Biochemist: The target is a bacterial DUF4019 domain-containing protein, with the sequence MTVPSLRVSLMTSSLAACLAAALAAQAPVDTAAALRTADTVAHAWLALVDKGEIAKSWDEAALSFQLAVTKTKWTQLVVSARGPFEPFGARHQILARYTTDPPNAPPGQYVLLQYKTDVSGGRQVVETVVPTLDGKRGWRISGYFVRLEQ

The starting minibinder is SKETKEIKKEFDKLIDLLGKKNDPKEALKIVRKMIKKFNFSKRVVRLLKELIKMLEKIDKNGDDDDKAFKKALAKLVQALNEVMYQLFTGKNDQ

This is the structural model for those sequences.
């Protein structure tokens, strides 16, 4: 007859203390604030795109966005991507995910936003907008993608 | 990655061709090669096959129809957006 309670008591006590210390040692990122700020920045930026201020949308994008695509190429791409669906109307957020280690981008602070957006012909698209914390400049857009819902 | 760079390079070639309303036969050759060469998701392959049909119509008609090329370019950019979305998110196939 063995008495396992001593081992369990020691393990649970030591493990709980280690877990509590680990959680307390992590500096929490205010992800709720990041998500709210990212949503605000995304809407402001999308308003530029919706108004056809495409050059300005490039100027106000994150450095990583600007390095990935020239202003001229961005204008061609966004006009081609959005043209079949214009006008873009009401947006409803369907995803907001904070991440620091996206699969194919450098580590940093990113928010993956998805909106279900009303477009021409009674259709909907999913717009994906990726704000990133761009140094002293604050949150700026690093990615924009449009997918037909159906 | 080297494959990602090659994919982007092929999309850039196609964007230039379709933007200049130039050479639907060369564009067809490139798109068909891309489908065979790269392991695209089913959704991307569907978009590229739709693009092939559009380009075949342009080629057959001999039309310098600005509207037809704009529609083909829009489809190409739709495929590119899907590829870039999947690369950024790490999500494949929907």
């Amino acid at each position: 007859m063995t008495v396992p309670s001593l081992r369990v008591s020691l393990m649970t006590s030591s493990l709980a203390a280690c877990l509590a210390a680990a959680l307390a040692a992590q500096a929490p990122v205010d992800t709720a604030a990041a998500l709210r700020t990212a949503d605000t920045v995304a809407h402001a930026w999308l308003a530029l795109v919706d108004k056809g201020e495409i050059a300005k949308s490039w100027d106000e994008a994150a450095l990583s966005f600007q390095l990935a695509v020239t202003k001229t190429k961005w204008t061609q791409l966004v006009v081609s991507a959005r043209g079949p669906f214009e006008p873009f109307g009401a947006r409803h957020q369907i995803l907001a995910r904070y991440t620091t280690d996206p699969p194919n981008a450098p580590p940093g602070q990113y928010v993956l936003l998805q909106y279900k957006t009303d477009v021409s012909g009674g259709r909907q698209v999913v717009e994906t907008v990726v704000p990133t914390l761009d140094g002293k400049r604050g949150w700026r857009i690093s990615g924009y993608f449009v997918r037909l819902e159906q | 990655s080297k494959e990602t760079k090659e994919i982007k390079k092929e999309f850039d070639k196609l964007i230039d061709l379709l933007g200049k309303k130039n050479d639907p036969k060369e564009a067809l050759k490139i798109v068909r090669k891309m489908i065979k060469k790269f392991n695209f998701s089913k959704r991307v392959v569907r978009l590229l096959k739709e693009l092939i049909k559009m380009l075949e119509k342009i080629d057959k008609n001999g039309d310098d129809d600005d509207k037809a090329f704009k529609k083909a370019l829009a489809k190409l950019v739709q495929a590119l957006n899907e590829v870039m979305y999947q690369l950024f998110t790490g999500k494949n196939d929907q």

Structural biologist: Every structure and binding effect here is computed, not measured.

Biochemist: What do Asp63Ser, Asp66Pro and Leu73Lys do to the binder?

Structural biologist: Predicted affinity stays about level. Positions 63 and 66 make no lasting target contact before or after. Leu73, in helix 4, rests against the target's Ser80, which the lysine only grazes, so that contact seems dispensable here. The starting design remains the running best.

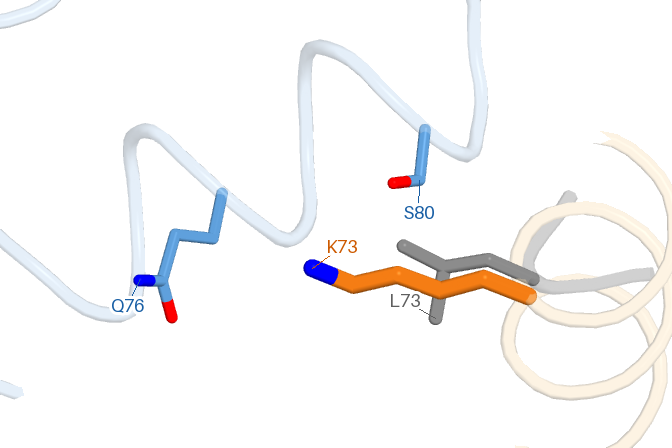
Leu73Lys near the target's Gln76 and Ser80, with the old side chain gray, the new one orange and target residues blue. These views use one predicted model apiece and draw its polar contacts as dashes; only those that persist from model to model count as bonds in the text.

Biochemist: And Thr4Ile, Lys20Asn and Met84Gly?

Structural biologist: There is little change in predicted affinity, and none is kept. Glycine gives up most of Met84's packing on the target's Phe145. Ile4 brushes the target's Asn104, while position 20 stays out of contact. The binder's Asn81 gains a hydrogen bond to the target's Val146 backbone, and its Glu82 stops packing on Arg147, so gains and losses may cancel.

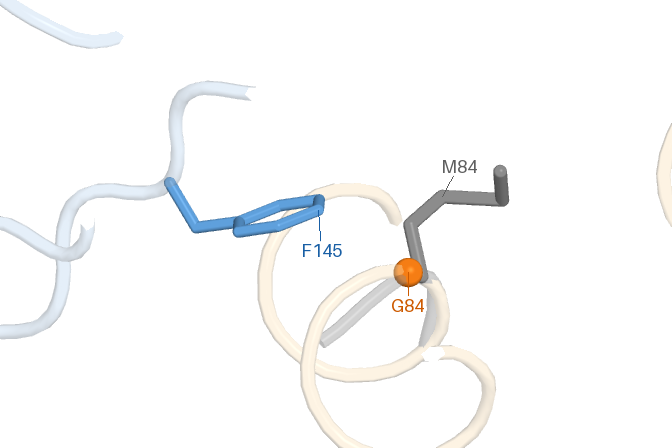
Met84Gly beside the target's Phe145.

Biochemist: What about Arg43Lys, Glu82Ala and Phe88Leu?

Structural biologist: Predicted affinity decreases sharply, and the binder cannot be placed reliably. In the running best, Arg43 in helix 3 lies against the target's Arg147 and hydrogen-bonds to its Leu148 backbone. Glu82 forms a salt bridge with that Arg147, and Phe88 nestles among the target's Pro102, Ala105, Tyr110 and Val130. Alanine cannot form the bridge and leucine may underfill the pocket, but the blame cannot be divided.

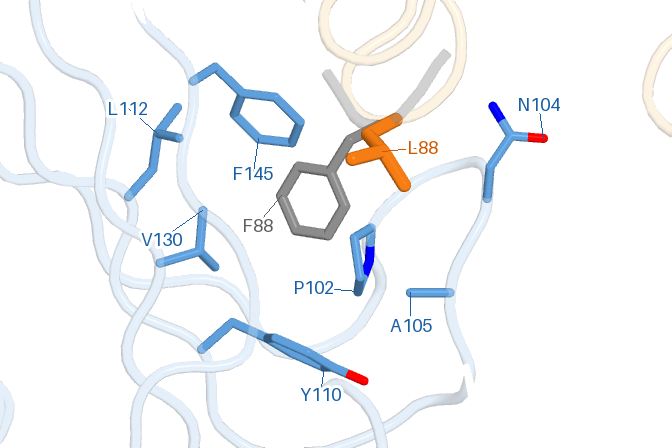
Phe88Leu, overlaid on the earlier pose, among target residues including Pro102, Ala105, Tyr110 and Val130.

Biochemist: How does Leu80Met with Asn81Phe fare?

Structural biologist: It brings a large increase in predicted affinity and becomes the running best. Both sit in helix 4. Met80 packs on the target's Leu77, which leucine scarcely reached. Phe81 presses on the target's Ala81, Phe145 and Val146, all only skimmed by asparagine. Covering this hydrophobic surface probably outweighs losing Glu82's packing on the target's Arg147 and Tyr85's hydrogen bond to its Gln114. The binder's Thr4 and Leu87 also gain contacts with the target's Asn104.

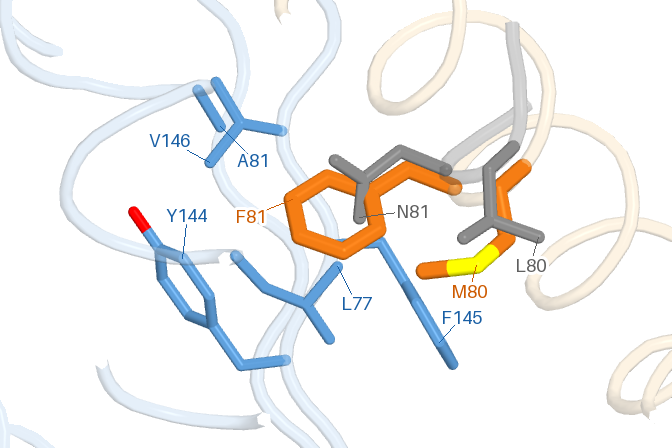
Asn81Phe and Leu80Met with the target's Leu77, Ala81, Tyr144, Phe145 and Val146.

Biochemist: Building on that, what happens with Gly19Lys, Leu73Lys and Met84Gly?

Structural biologist: Predicted affinity decreases steeply, leaving no trustworthy pose. Gly19, in helix 1, lightly touched the target's Gln76, while Leu73 and Met84 lay on its Ser80 and Phe145. The latter two substitutions were tolerated in separate earlier variants, so the lysine at 19, or the combination, may be responsible.

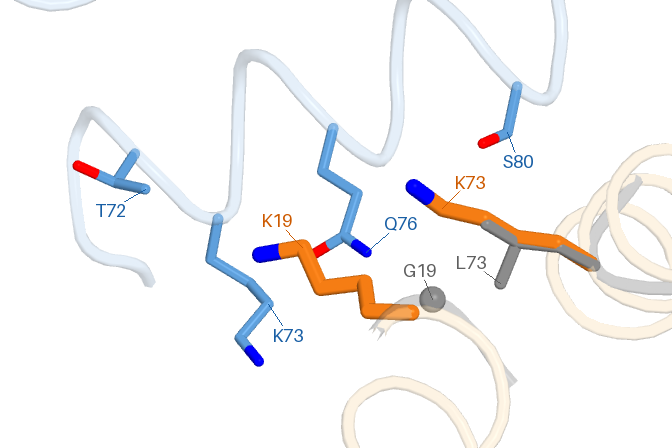
Leu73Lys and Gly19Lys, overlaid on the earlier pose, near the target's Thr72, Lys73, Gln76 and Ser80.

Biochemist: What do Asp16Trp, Met84Arg and Phe88Glu give?

Structural biologist: A large decrease in predicted affinity, with no dependable placement. Tryptophan cannot replace the salt bridge from Asp16, in helix 1, to the target's Lys73. The other two put charges where Met84 met the target's Phe145 and where Phe88 filled its pocket, which includes Leu112. Burying charge is usually costly, though any of these could contribute.

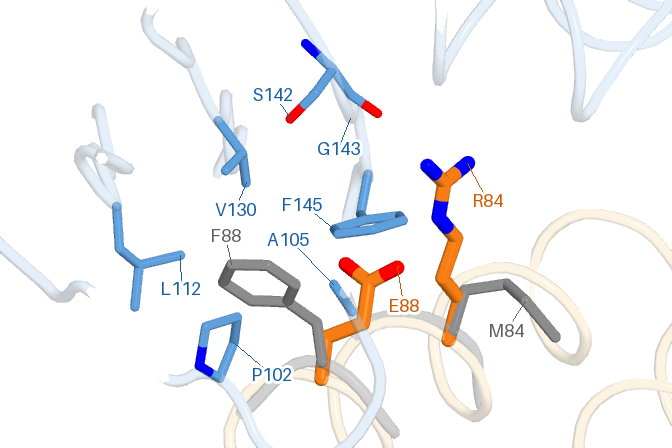
Phe88Glu and Met84Arg, overlaid on the earlier pose, near target residues including Pro102, Leu112, Val130 and Phe145.

Biochemist: And Asp12Met, Ala74Ser and Glu82Lys?

Structural biologist: Predicted affinity decreases greatly, and the binding position is uncertain. The binder's Asp12 paired with the target's Lys73, and Glu82 with its Arg147. Methionine removes one negative charge and lysine reverses the other, a plausible cause. Ala74 had only slight contact with the target's Ser80.

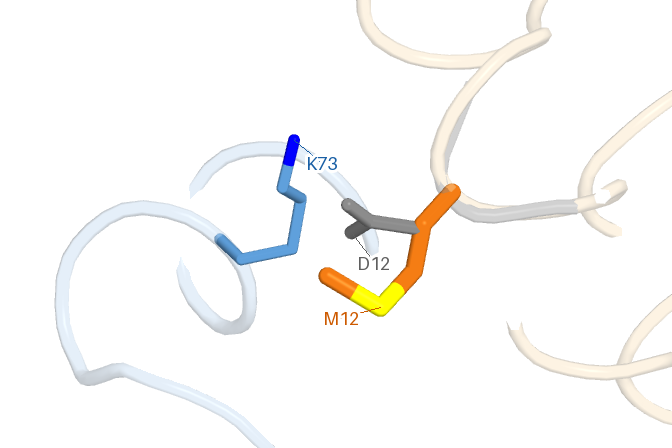
Asp12Met, overlaid on the earlier pose, beside the target's Lys73.

Biochemist: What comes of Thr4Ile with Phe81Asn?

Structural biologist: The decrease in predicted affinity is large. Ile4 trades a hydrogen bond to the target's Asn104 for packing. Asn81 still meets the target's Phe145 but no longer packs on Ala81 or Val146. Helix 1 loses contacts with the target's Lys73, and the binder's Val77 with Leu77, although Tyr85 regains its bond to the target's Gln114 and Ala74 packs on the target's Pro84. Since Thr4Ile was tolerated earlier, losing the ring is the likelier cause, even with Met80 present.

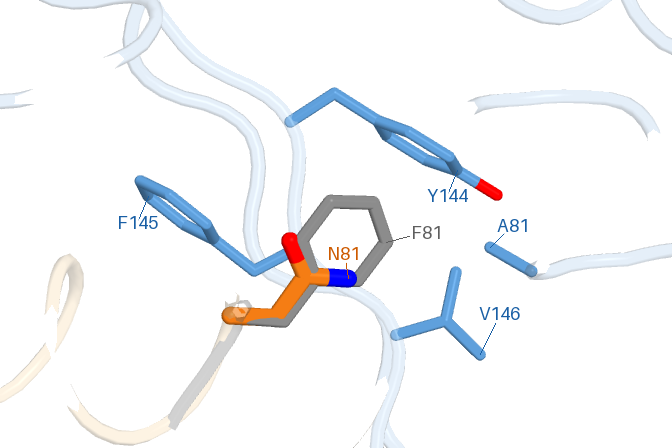
Phe81Asn with the target's Ala81, Tyr144, Phe145 and Val146.

Biochemist: How about Gly19Lys with Val31Ala?

Structural biologist: Predicted affinity decreases. Lys19 packs on the target's Gln76 more than glycine did, but the binder's Thr4 loses its hydrogen bond to Asn104. Position 31, in helix 2, has no stable target contact either way, so any effect there may come through the binder's fold. The added contact brings no net benefit.

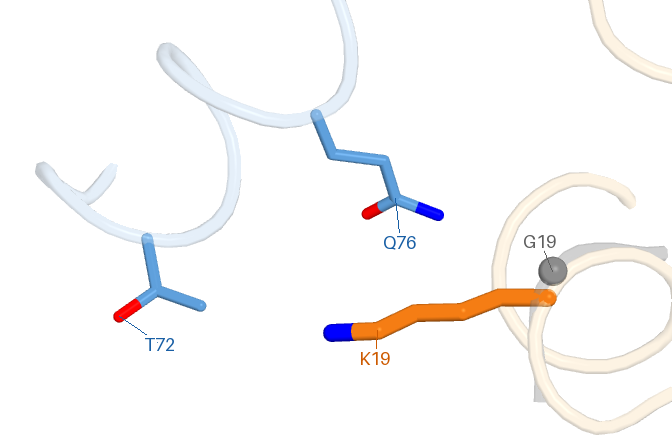
Gly19Lys near the target's Thr72 and Gln76.

Biochemist: What is the effect of Leu73Gly, Glu82Arg and Met84Leu?

Structural biologist: Predicted affinity decreases by a wide margin. Arg82 replaces the salt bridge with a positive charge beside the target's Arg147, and the binder's Arg43 stops packing there. Leu84 keeps the contact with the target's Phe145, while Gly73 hardly reaches its Ser80. Repulsion is a reasonable explanation, though glycine may also weaken helix 4.

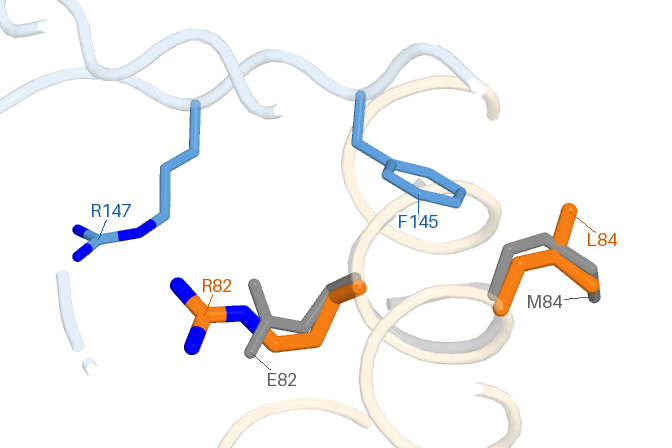
Glu82Arg and Met84Leu beside the target's Arg147 and Phe145.

Biochemist: And Met80Leu, Phe81Asn and Met84Ser?

Structural biologist: Predicted affinity decreases substantially. The binder shifts, Leu80 only brushes the target's Leu77, and packing and a hydrogen bond at its Asn104 are lost. Ser84 and Asn81 both still meet the target's Phe145. Asn81 hydrogen-bonds to the target's Val146 backbone and Tyr85 to its Gln114, but these polar contacts apparently cannot replace the hydrophobic coverage.

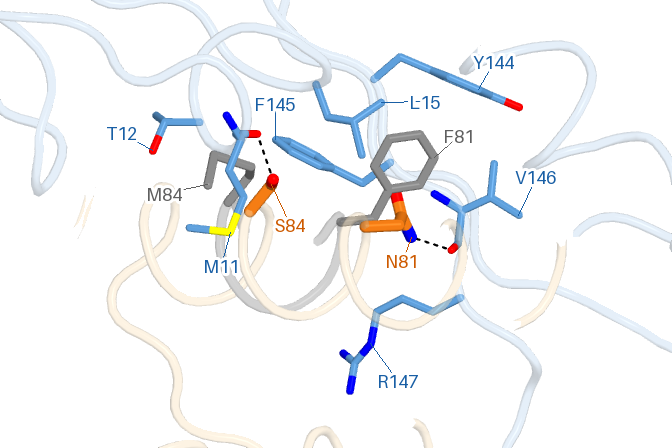
Phe81Asn and Met84Ser near target residues including Tyr144, Phe145, Val146 and Arg147.

Biochemist: What about just Phe81Asn and Met84Gly?

Structural biologist: Predicted affinity shows a large decrease, and no convincing pose emerges. Both original side chains lay against the target's Phe145, with Phe81 also covering Ala81 and Val146. Shrinking both probably leaves that patch poorly covered. An earlier variant with Asn81 and Gly84 did keep its pose, however, so this is only a partial explanation.

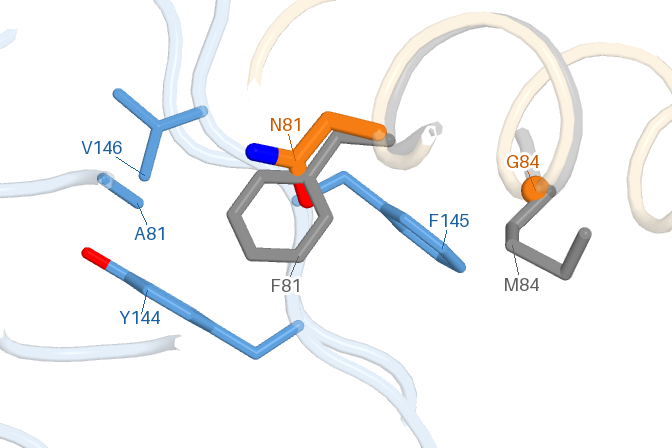
Phe81Asn and Met84Gly with the target's Ala81, Tyr144, Phe145 and Val146.

Biochemist: How do Lys21Pro, Pro24Ala and Met84Gly turn out?

Structural biologist: Predicted affinity increases, making this the running best. Loop position 21 and position 24 in helix 2 have no persistent target contact before or after. Gly84 only grazes the target's Phe145, and the binder's Thr4 loses its bond to Asn104, so the contacts do not explain the gain. Moving the proline might reshape the loop, but no substitution can be singled out. With Phe81 present, Met84 is evidently not essential.

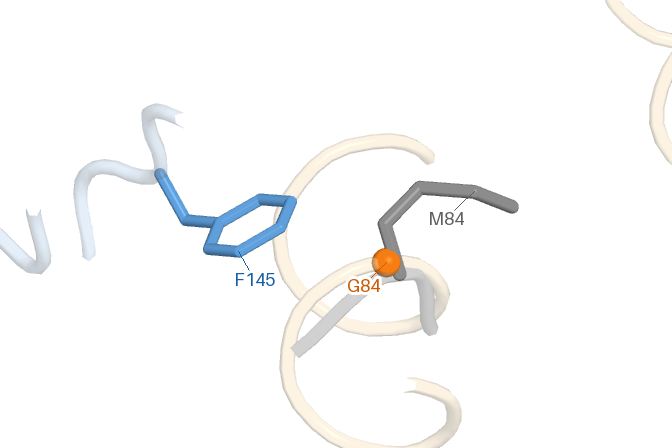
Met84Gly next to the target's Phe145.

Biochemist: From there, what do Gly19Lys and Asn61Glu do?

Structural biologist: They decrease predicted affinity. Lys19 touches the target's Gln76 only lightly, as glycine did, and position 61 in helix 3 stays out of contact. The binder's Ile15 loses its packing on the target's Leu77. Every variant carrying Lys19 has fared worse, which suggests it unsettles helix 1, although it never appears alone.

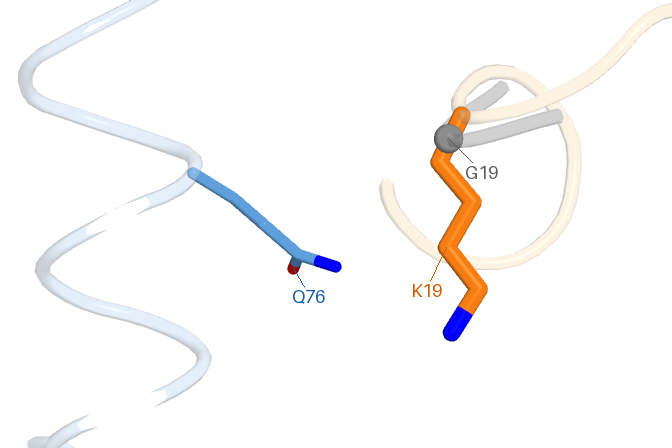
Gly19Lys beside the target's Gln76.

Biochemist: And Ile7Met with Lys91Glu?

Structural biologist: Predicted affinity is essentially unchanged, so neither is kept. Position 7 in helix 1 makes no regular target contact with either side chain. Glu91, in the loop after helix 4, removes a like charge near the target's Arg97 but scarcely touches it. That pairing is probably too loose to matter.

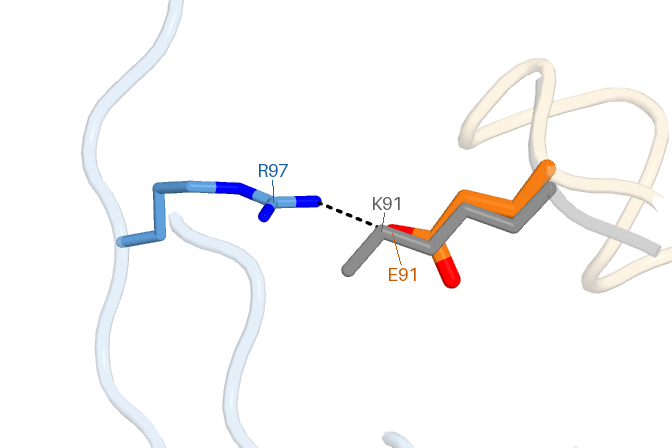
Lys91Glu near the target's Arg97.

Biochemist: Which design is best overall?

Structural biologist: The one carrying Leu80Met and Asn81Phe, followed by Lys21Pro, Pro24Ala and Met84Gly. Its predicted affinity is far above the starting design's, and its interface is modelled with confidence. Its sequence is SKETKEIKKEFDKLIDLLGKPNDAKEALKIVRKMIKKFNFSKRVVRLLKELIKMLEKIDKNGDDDDKAFKKALAKLVQAMFEVGYQLFTGKNDQ

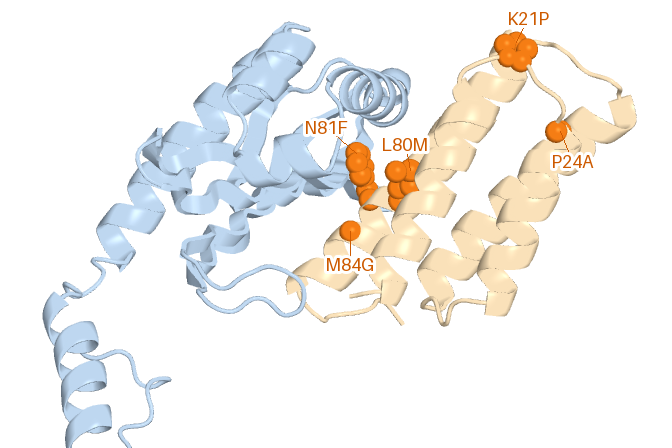
The final complex, with the target pale blue, the binder pale orange and side chains that differ from the start as orange spheres.

Biochemist: So what does this target want from a binder?

Structural biologist: The predictions favor a hydrophobic face along helix 4. The best-supported feature is an aromatic ring at binder position 81, covering the target's Ala81, Tyr144, Phe145 and Val146. Beside it, the binder's Ile15, Val77 and Met80 gather around the target's Leu77. Further along, Tyr85 lies on the target's Thr128 and Phe145, Phe88 fills the pocket between its Pro102 loop and strands, and Leu87 and Thr89 meet its Asn104 and Leu112.

They also favor acidic side chains at binder positions 16 and 82, facing the target's Lys73 and Arg147, and keeping Arg43 by its Leu148 backbone, though these were changed only in combinations. Position 84 can be as small as glycine, and charge at 91 seems to matter little. The choices to avoid, as far as these combined changes show, are asparagine at 81, positive charge at 82, a smaller or charged residue at 88, and lysine at 19.